Mutating a nanobody against a RelE/ParE family toxin

The target was a RelE/ParE family toxin of a type II toxin-antitoxin system from Bacteroidota, possibly one domain of it: MALKIEWTANAIEDYKQVVDYLLKEWPLKVAADFVNNLEERVDNLNSFPNIGMASLKDPSIRSIVITKHNKLYYRNSPGKIEILGIFDTRQSPGKNKYD

The starting nanobody, numbered sequentially along its chain, was: QVQLQESGGGLVQPGGSLRLSCAASGTNLRSSNTGWYRQAPGKERELVASISPFGIIIYAESVEGRFTISRDNVKNTLYLQMNSLKPEDTAMYYCRDQNRNSWGQGTQVTVSS

Folding the sequences together gives this model.
């Protein structure tokens, strides 16, 4: 565990909102699978911090696809990975402040 | 080697409470998606509650508001506080470390008058 992974308040709120949505609108298994997937992918950033697609606006910001409907955005800095948010790709493009 | 040992089951009257514990060794529960599952006779094993490393908690609808999952990272122990128990909660309850795909042996909960 070489890198410190930190979650911003915005990212924590995004995460909870996605889980709440899935629990309301989808079978329990879908929500449980999302949680497992997301946290495994975040943990893998310790080993592969540059696996995500770099933002054109800010090359220090990268994204990975979690589901066909969700991208996770993070900043890769020396010694630290900062989880910035989770964006629902079905939302209006103007609401995505990282692309 | 991962070992999960459940305890705290028993016979209880409807409306009663029980607290299940799952002591873990060979793995750190703080770094795993862990949870409680149950299986009644003749039924499939079903998720009751889970807690992720970052503390995201999921409950089955049938137990939400009555059961509380928690994790003690110092004791490396997972808990399930079960309140307002109903006969339909009768089942064998299992602790699971999902990342290691490991299961305990189970503890029986029986809710009967």
């Amino acid at each position: 565990m070489a890198l410190k992974i930190e979650w911003t308040a915005n990212a924590i709120e995004d995460y909870k909102q996605v889980v709440d949505y899935l629990l309301k609108e989808w079978p329990l298994k879908v929500a449980a699978d999302f949680v497992n997937n997301l946290e495994e992918r975040v943990d893998n950033l310790n080993s592969f911090p540059n696996i995500g697609m770099a933002s054109l606006k800010d090359p220090s910001i990268r994204s990975i696809v979690i589901t066909k409907h969700n991208k996770l955005y993070y900043r890769n800095s020396p010694g630290k990975i900062e989880i910035l948010g989770i964006f629902d790709t079905r939302q209006s493009p103007g609401k995505n402040k990282y692309d | 080697q991962v070992q999960l040992q459940e305890s705290g089951g028993g016979l209880v009257q409807p409306g009663g409470s029980l607290r299940l514990s799952c002591a873990a060794s060979g793995t750190n529960l703080r770094s795993s998606n862990t949870g409680w599952y149950r299986q009644a006779p003749g039924k499939e094993r079903e998720l009751v509650a889970s807690i992720s490393p970052f503390g995201i908690i999921i409950y089955a609808e049938s137990v939400e508001g009555r059961f509380t999952i928690s994790r003690d990272n110092v004791k490396n122990t997972l808990y399930l506080q079960m309140n307002s128990l109903k006969p339909e909660d009768t089942a064998m309850y299992y602790c699971r470390d999902q990342n290691r795909n490991s299961w305990g042996q189970g503890t029986q909960v029986t809710v009967s008058s």

Every structure and effect on binding described here was predicted by computer, and none was measured.

The first mutant combined F54Y and Y59W in the nanobody's CDR2 with Q98E in CDR3, and it was inferior to the starting design by the score. Y54 still rested on the target's W7, but it packed against E39 without the backbone hydrogen bond that F54 had made there. Position 59 traded a glancing contact with the target's L28 for packing on L23, while position 98 lost its faint touch on N36. No single mutation could be blamed, and the starting design remained the incumbent.

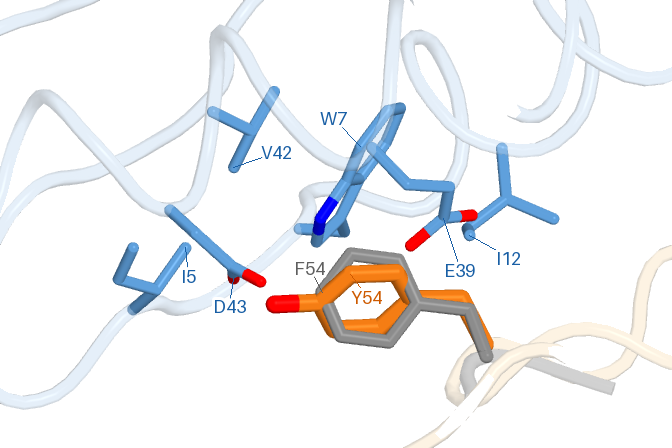
F54Y near the target's W7, E39, V42 and D43, with the old side chain in gray, the new one in orange and target residues in blue. Here and below, any dashes link polar atoms that lie close in one sampled model; the discussion ignores those that don't recur across predictions.

With F54Y, I58L and Q98Y together, the modelled interaction got stronger. This time Y54 packed on the target's W7, E39 and V42 and hydrogen-bonded to D43. L58, in CDR2, stayed on a largely hydrophobic helical patch, keeping L28 and A32 and picking up L23 in place of A31 and V35. Y98 settled against N36, which the glutamine had only grazed. The credit could not be divided, and all three mutations went into the new incumbent.

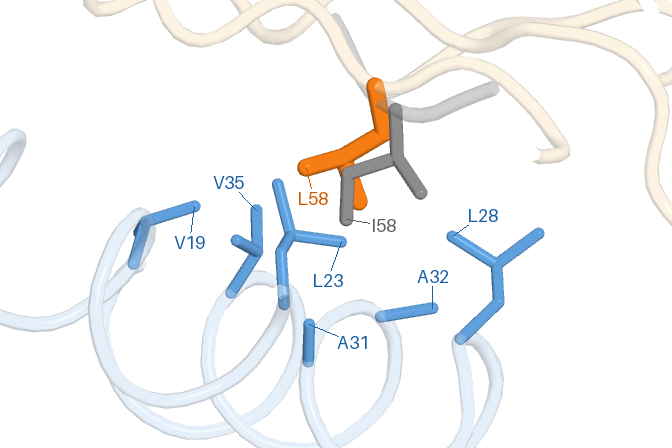
I58L among the target's L23, L28, A31, A32 and V35.

I56F, in CDR2, proved far inferior by the score. The isoleucine had nestled against the target's Y15, V19 and V35, whereas the mutant could not be placed on the toxin with confidence. A rigid aromatic ring may have been too bulky for that spot, so I56 stayed.

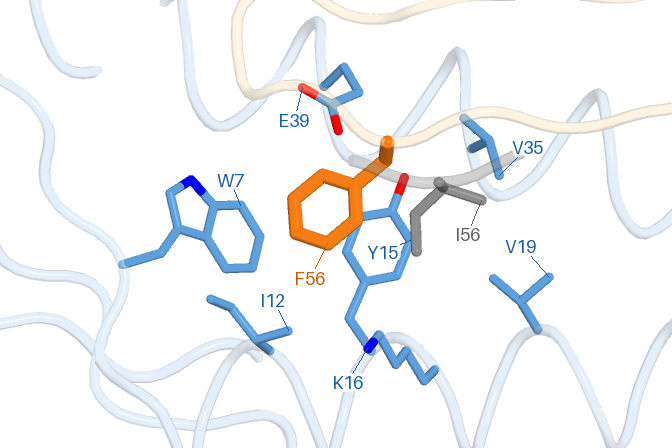
I56F beside the target's Y15, K16, V19 and V35.

Y59W on its own weakened the modelled interaction. The tyrosine had only brushed the target's L28, and the tryptophan did little more, brushing L23 and L28. Elsewhere, the binder's L58 gained a contact with V35 and its Y54 lost one with V42. These small shifts did not clearly explain the result, and Y59 was retained.

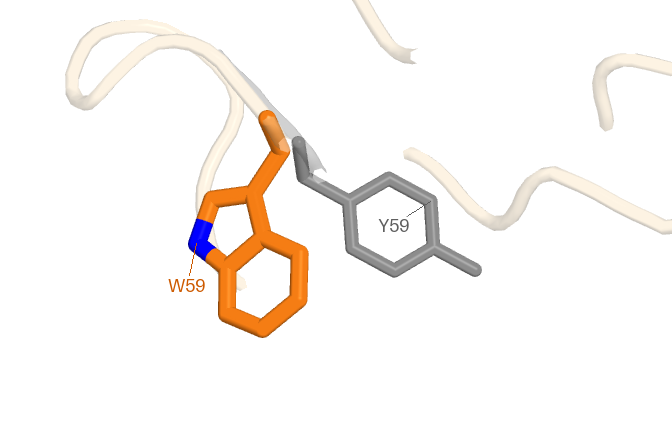
Y59W, with no target residue close enough to be drawn.

The Y54L mutant was superior by the score and became the incumbent. Leucine gave up the tyrosine's hydrogen bond to the target's D43 and its contact with V42, but it held on to W7 and E39 and added Y15. A compact hydrophobic side chain against those two aromatic residues was apparently worth more than the longer, polar-tipped tyrosine.

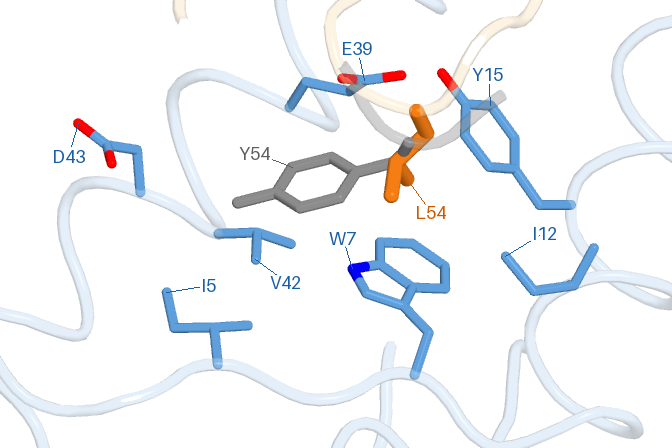
Y54L with the target's W7, Y15, E39, V42 and D43.

Next door in CDR2, P53K made the modelled interaction stronger. Proline had hardly met the target's E39. Lysine formed a backbone hydrogen bond to it and a salt bridge with D43, one helical turn along. The swap supplied both a backbone NH, which proline lacks, and a positive charge facing two acidic residues, and either could have helped. K53 was carried forward.

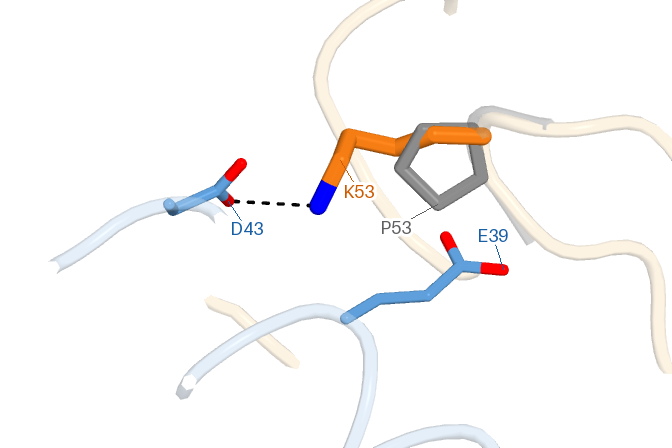
P53K facing the target's E39 and D43.

S52G, also in CDR2, left the modelled interaction much weaker. The serine had hydrogen-bonded to the target's E39, which glycine scarcely touched. Packing against E39 also passed from the binder's L54 to its K53. The small hydroxyl probably served as an anchor, and glycine may have loosened the loop as well. The incumbent kept its serine.

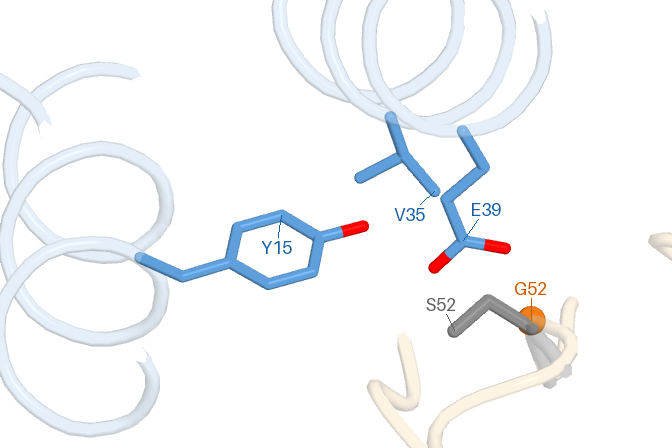
S52G near the target's Y15, V35 and E39.

A mutant carrying S52K, L54Y and Y59T was far inferior by the score. Despite its charge, K52 did not pair with the target's E39, instead lying on V35 and hydrogen-bonding to N36. Y54 spread over I5, W7, E39, V42 and D43, hydrogen-bonding to the last, but left Y15. T59 remained marginal, and the binder's L58 lost the target's L28. The missing serine bond was a plausible cause, though not an isolated one, and none of the mutations was kept.

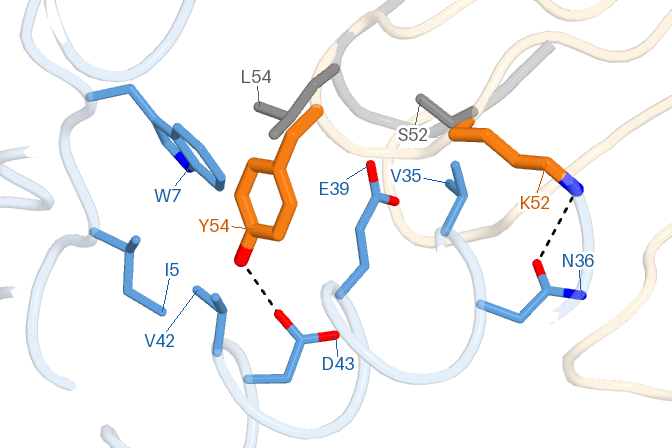
L54Y and S52K with the target's W7, V35, N36, E39 and D43.

Reversing a charge with K53D gave a weaker modelled interaction. The backbone hydrogen bond to the target's E39 survived, but the salt bridge was gone, and the aspartate sat close to the like charges of E39 and D43. Repulsion probably added to the cost, and the lysine stayed.

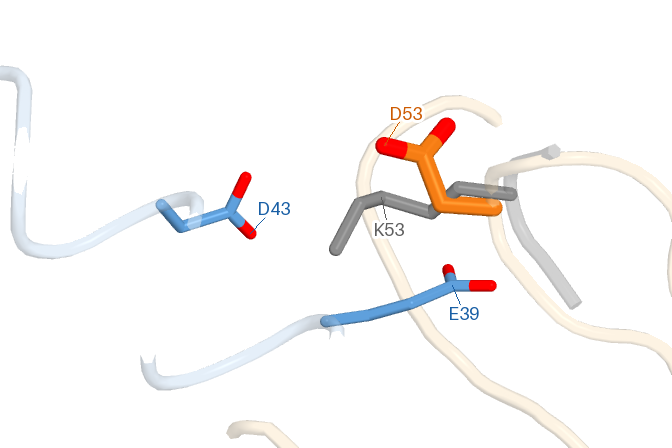
K53D next to the target's E39 and D43.

N33L in CDR1, together with K53S and L54F, yielded a mutant that was far inferior by the score. No reliable binding arrangement emerged. The mutations removed the side chains that had hydrogen-bonded to the target's N36 and bridged to D43, and they replaced the leucine on W7 and Y15. Which change mattered most was unclear, and the incumbent stood.

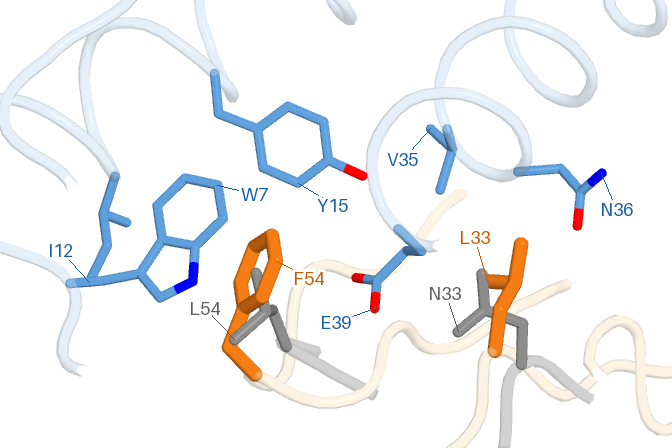
L54F and N33L with the target's W7, Y15, N36 and E39.

Under S52Y, the modelled interaction became much weaker. The tyrosine packed on the target's V35 and hydrogen-bonded to N36 instead of E39, while the binder's N33 switched the other way, from N36 to E39. K53 lost its backbone bond to E39, and L54 no longer packed there. The large ring seemed to disrupt the whole arrangement around that glutamate, and it was not adopted.

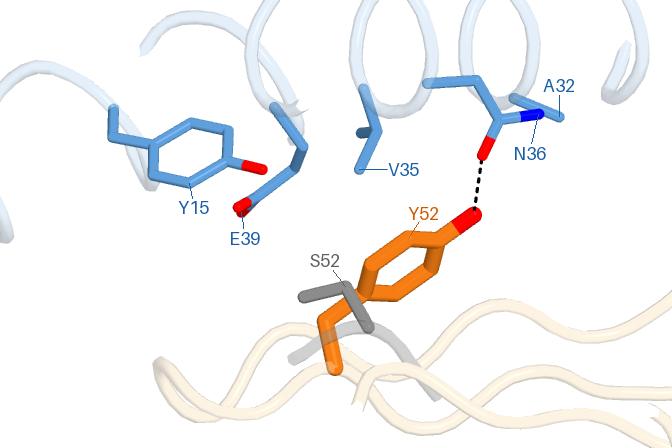
S52Y beside the target's V35, N36 and E39.

The combination of S52A, L58K and Y59V came out far inferior by the score, with a placement too uncertain to read contacts from. Alanine lacked the hydroxyl that had bonded to the target's E39, and lysine put a charge where leucine had covered L23, L28, A31 and A32. Either could have been costly, while the valine replaced a residue at the fringe of the interface. All three were dropped.

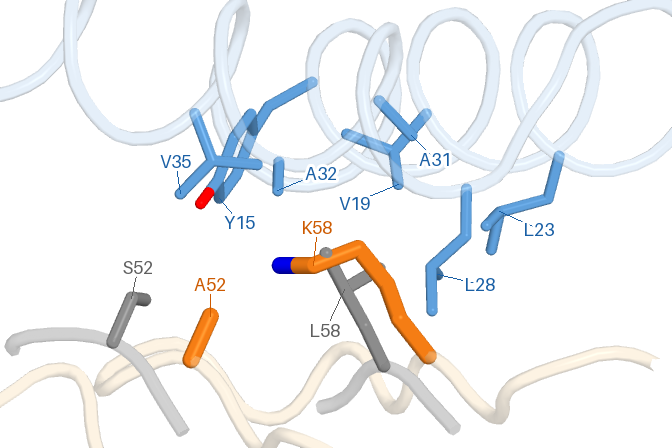
L58K and S52A with the target's L23, L28, A31, A32 and V35.

K53S alone was inferior to the incumbent by the score. Serine preserved the backbone hydrogen bond to the target's E39 and added another hydrogen bond to it, but it could not form the salt bridge with D43. Together with the aspartate result, this suggested that the lysine side chain contributed something beyond the backbone bond, most likely its charge. K53 remained.

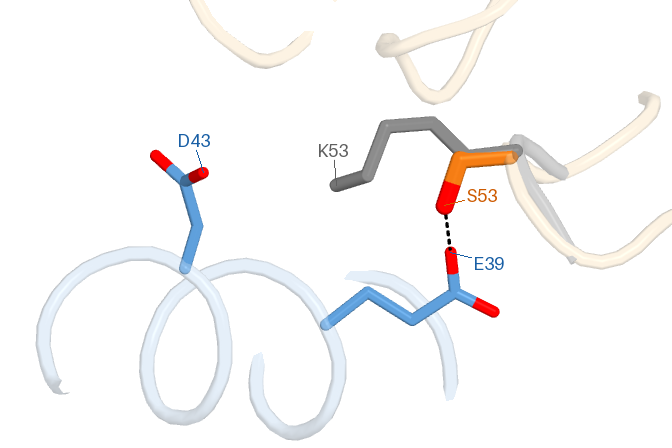
K53S near the target's E39 and D43.

The modelled interaction weakened sharply with L54G. Glycine made a backbone hydrogen bond to the target's E39, and the binder's I56 regained V35, but the leucine's packing on W7, Y15 and E39 disappeared. Covering that aromatic surface appeared to matter much more than those gains, so leucine was kept.

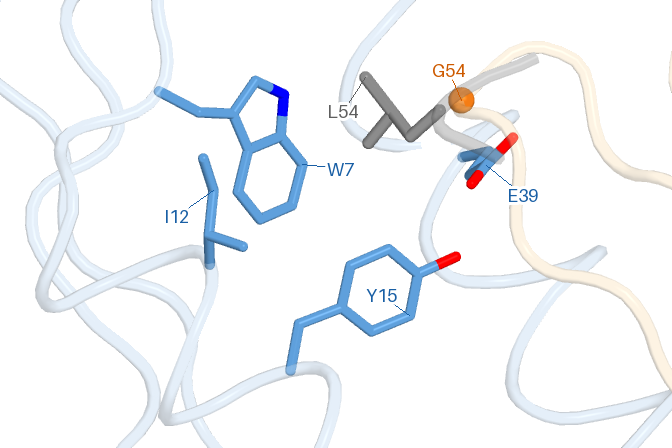
L54G with the target's W7, Y15 and E39.

Combining S52R, L54Y and Y98S produced a much weaker modelled interaction. R52 did form a salt bridge with the target's E39, besides packing on V35 and hydrogen-bonding to N36. However, the binder's N33 again switched from N36 to E39, K53 lost its backbone bond, and L58 left L23. Y54 once more reached D43 at the expense of Y15, and S98 made no lasting contact. The new salt bridge evidently did not offset the combined changes, and the incumbent was unchanged.

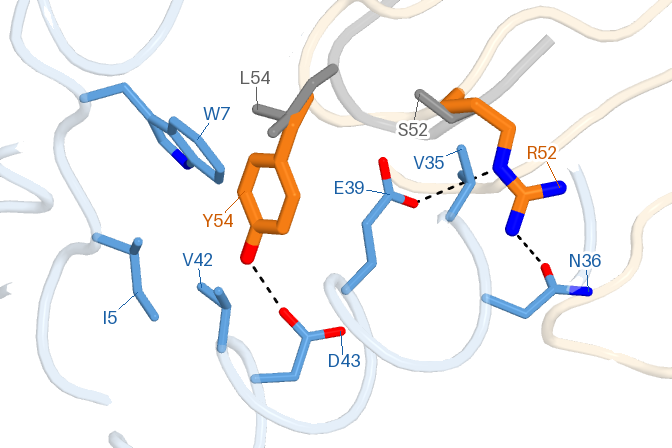
L54Y and S52R with the target's W7, V35, N36, E39 and D43.

The mutant with S52F, Y59F and Y98W was far inferior by the score, and the nanobody shifted on the toxin. F52 lay on the target's Y15, V19 and V35, W98 moved from N36 to the patch around L23 and A31, and F59 had no stable contact. In the binder's framework, L47 slid from L28 to L23 as Y37 took up L28. N33 traded N36 for E39, and K53 lost its backbone bond. The new hydrophobic packing apparently failed to make up for the original arrangement, and these mutations were left out.

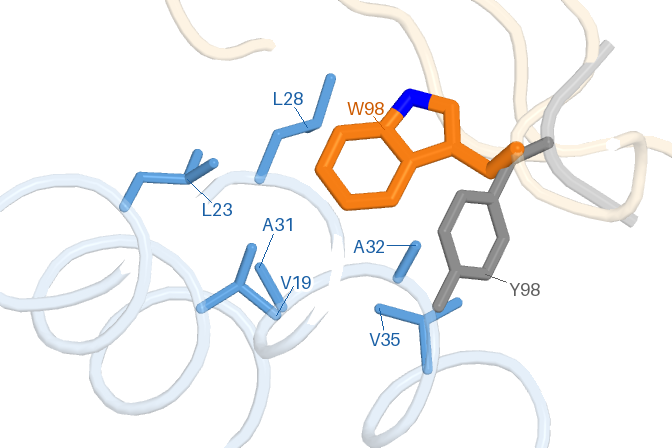
Y98W near the target's V19, L23, A31, A32 and V35, with the old binder laid onto the new pose.

The best design overall carried P53K, F54L, I58L and Q98Y. It was far superior to the start by the score, with a confidently predicted interface, and its sequence was: QVQLQESGGGLVQPGGSLRLSCAASGTNLRSSNTGWYRQAPGKERELVASISKLGIILYAESVEGRFTISRDNVKNTLYLQMNSLKPEDTAMYYCRDYNRNSWGQGTQVTVSS

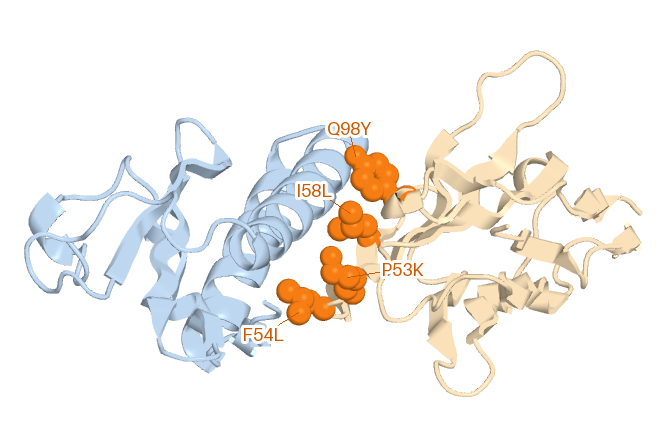
The whole final complex, with the target in pale blue, the binder in pale orange and the side chains that differ from the start as orange spheres.

Against this toxin, the predictions favored an interface carried mainly by CDR2. On the polar side, they called for a small hydrogen-bonding serine at binder position 52 to meet the target's E39, and a lysine at 53 to bond with E39 through its backbone and pair with D43. On the hydrophobic side, they favored medium-sized aliphatic residues: L54 on the target's W7 and Y15, I56 on Y15, K16 and V19, and L58 on L23, L28, A31 and A32. The binder's N33 and Y98 met N36 and its framework L47 covered L28, although the contributions of these three and of L58 were never tested singly.

The predictions argued most consistently against replacing the binder's S52, since every mutant that did so fared far worse, whether the replacement was small, charged or aromatic. They also disfavored an acidic or short neutral residue at 53, glycine at 54, phenylalanine at 56 and tryptophan at the peripheral position 59.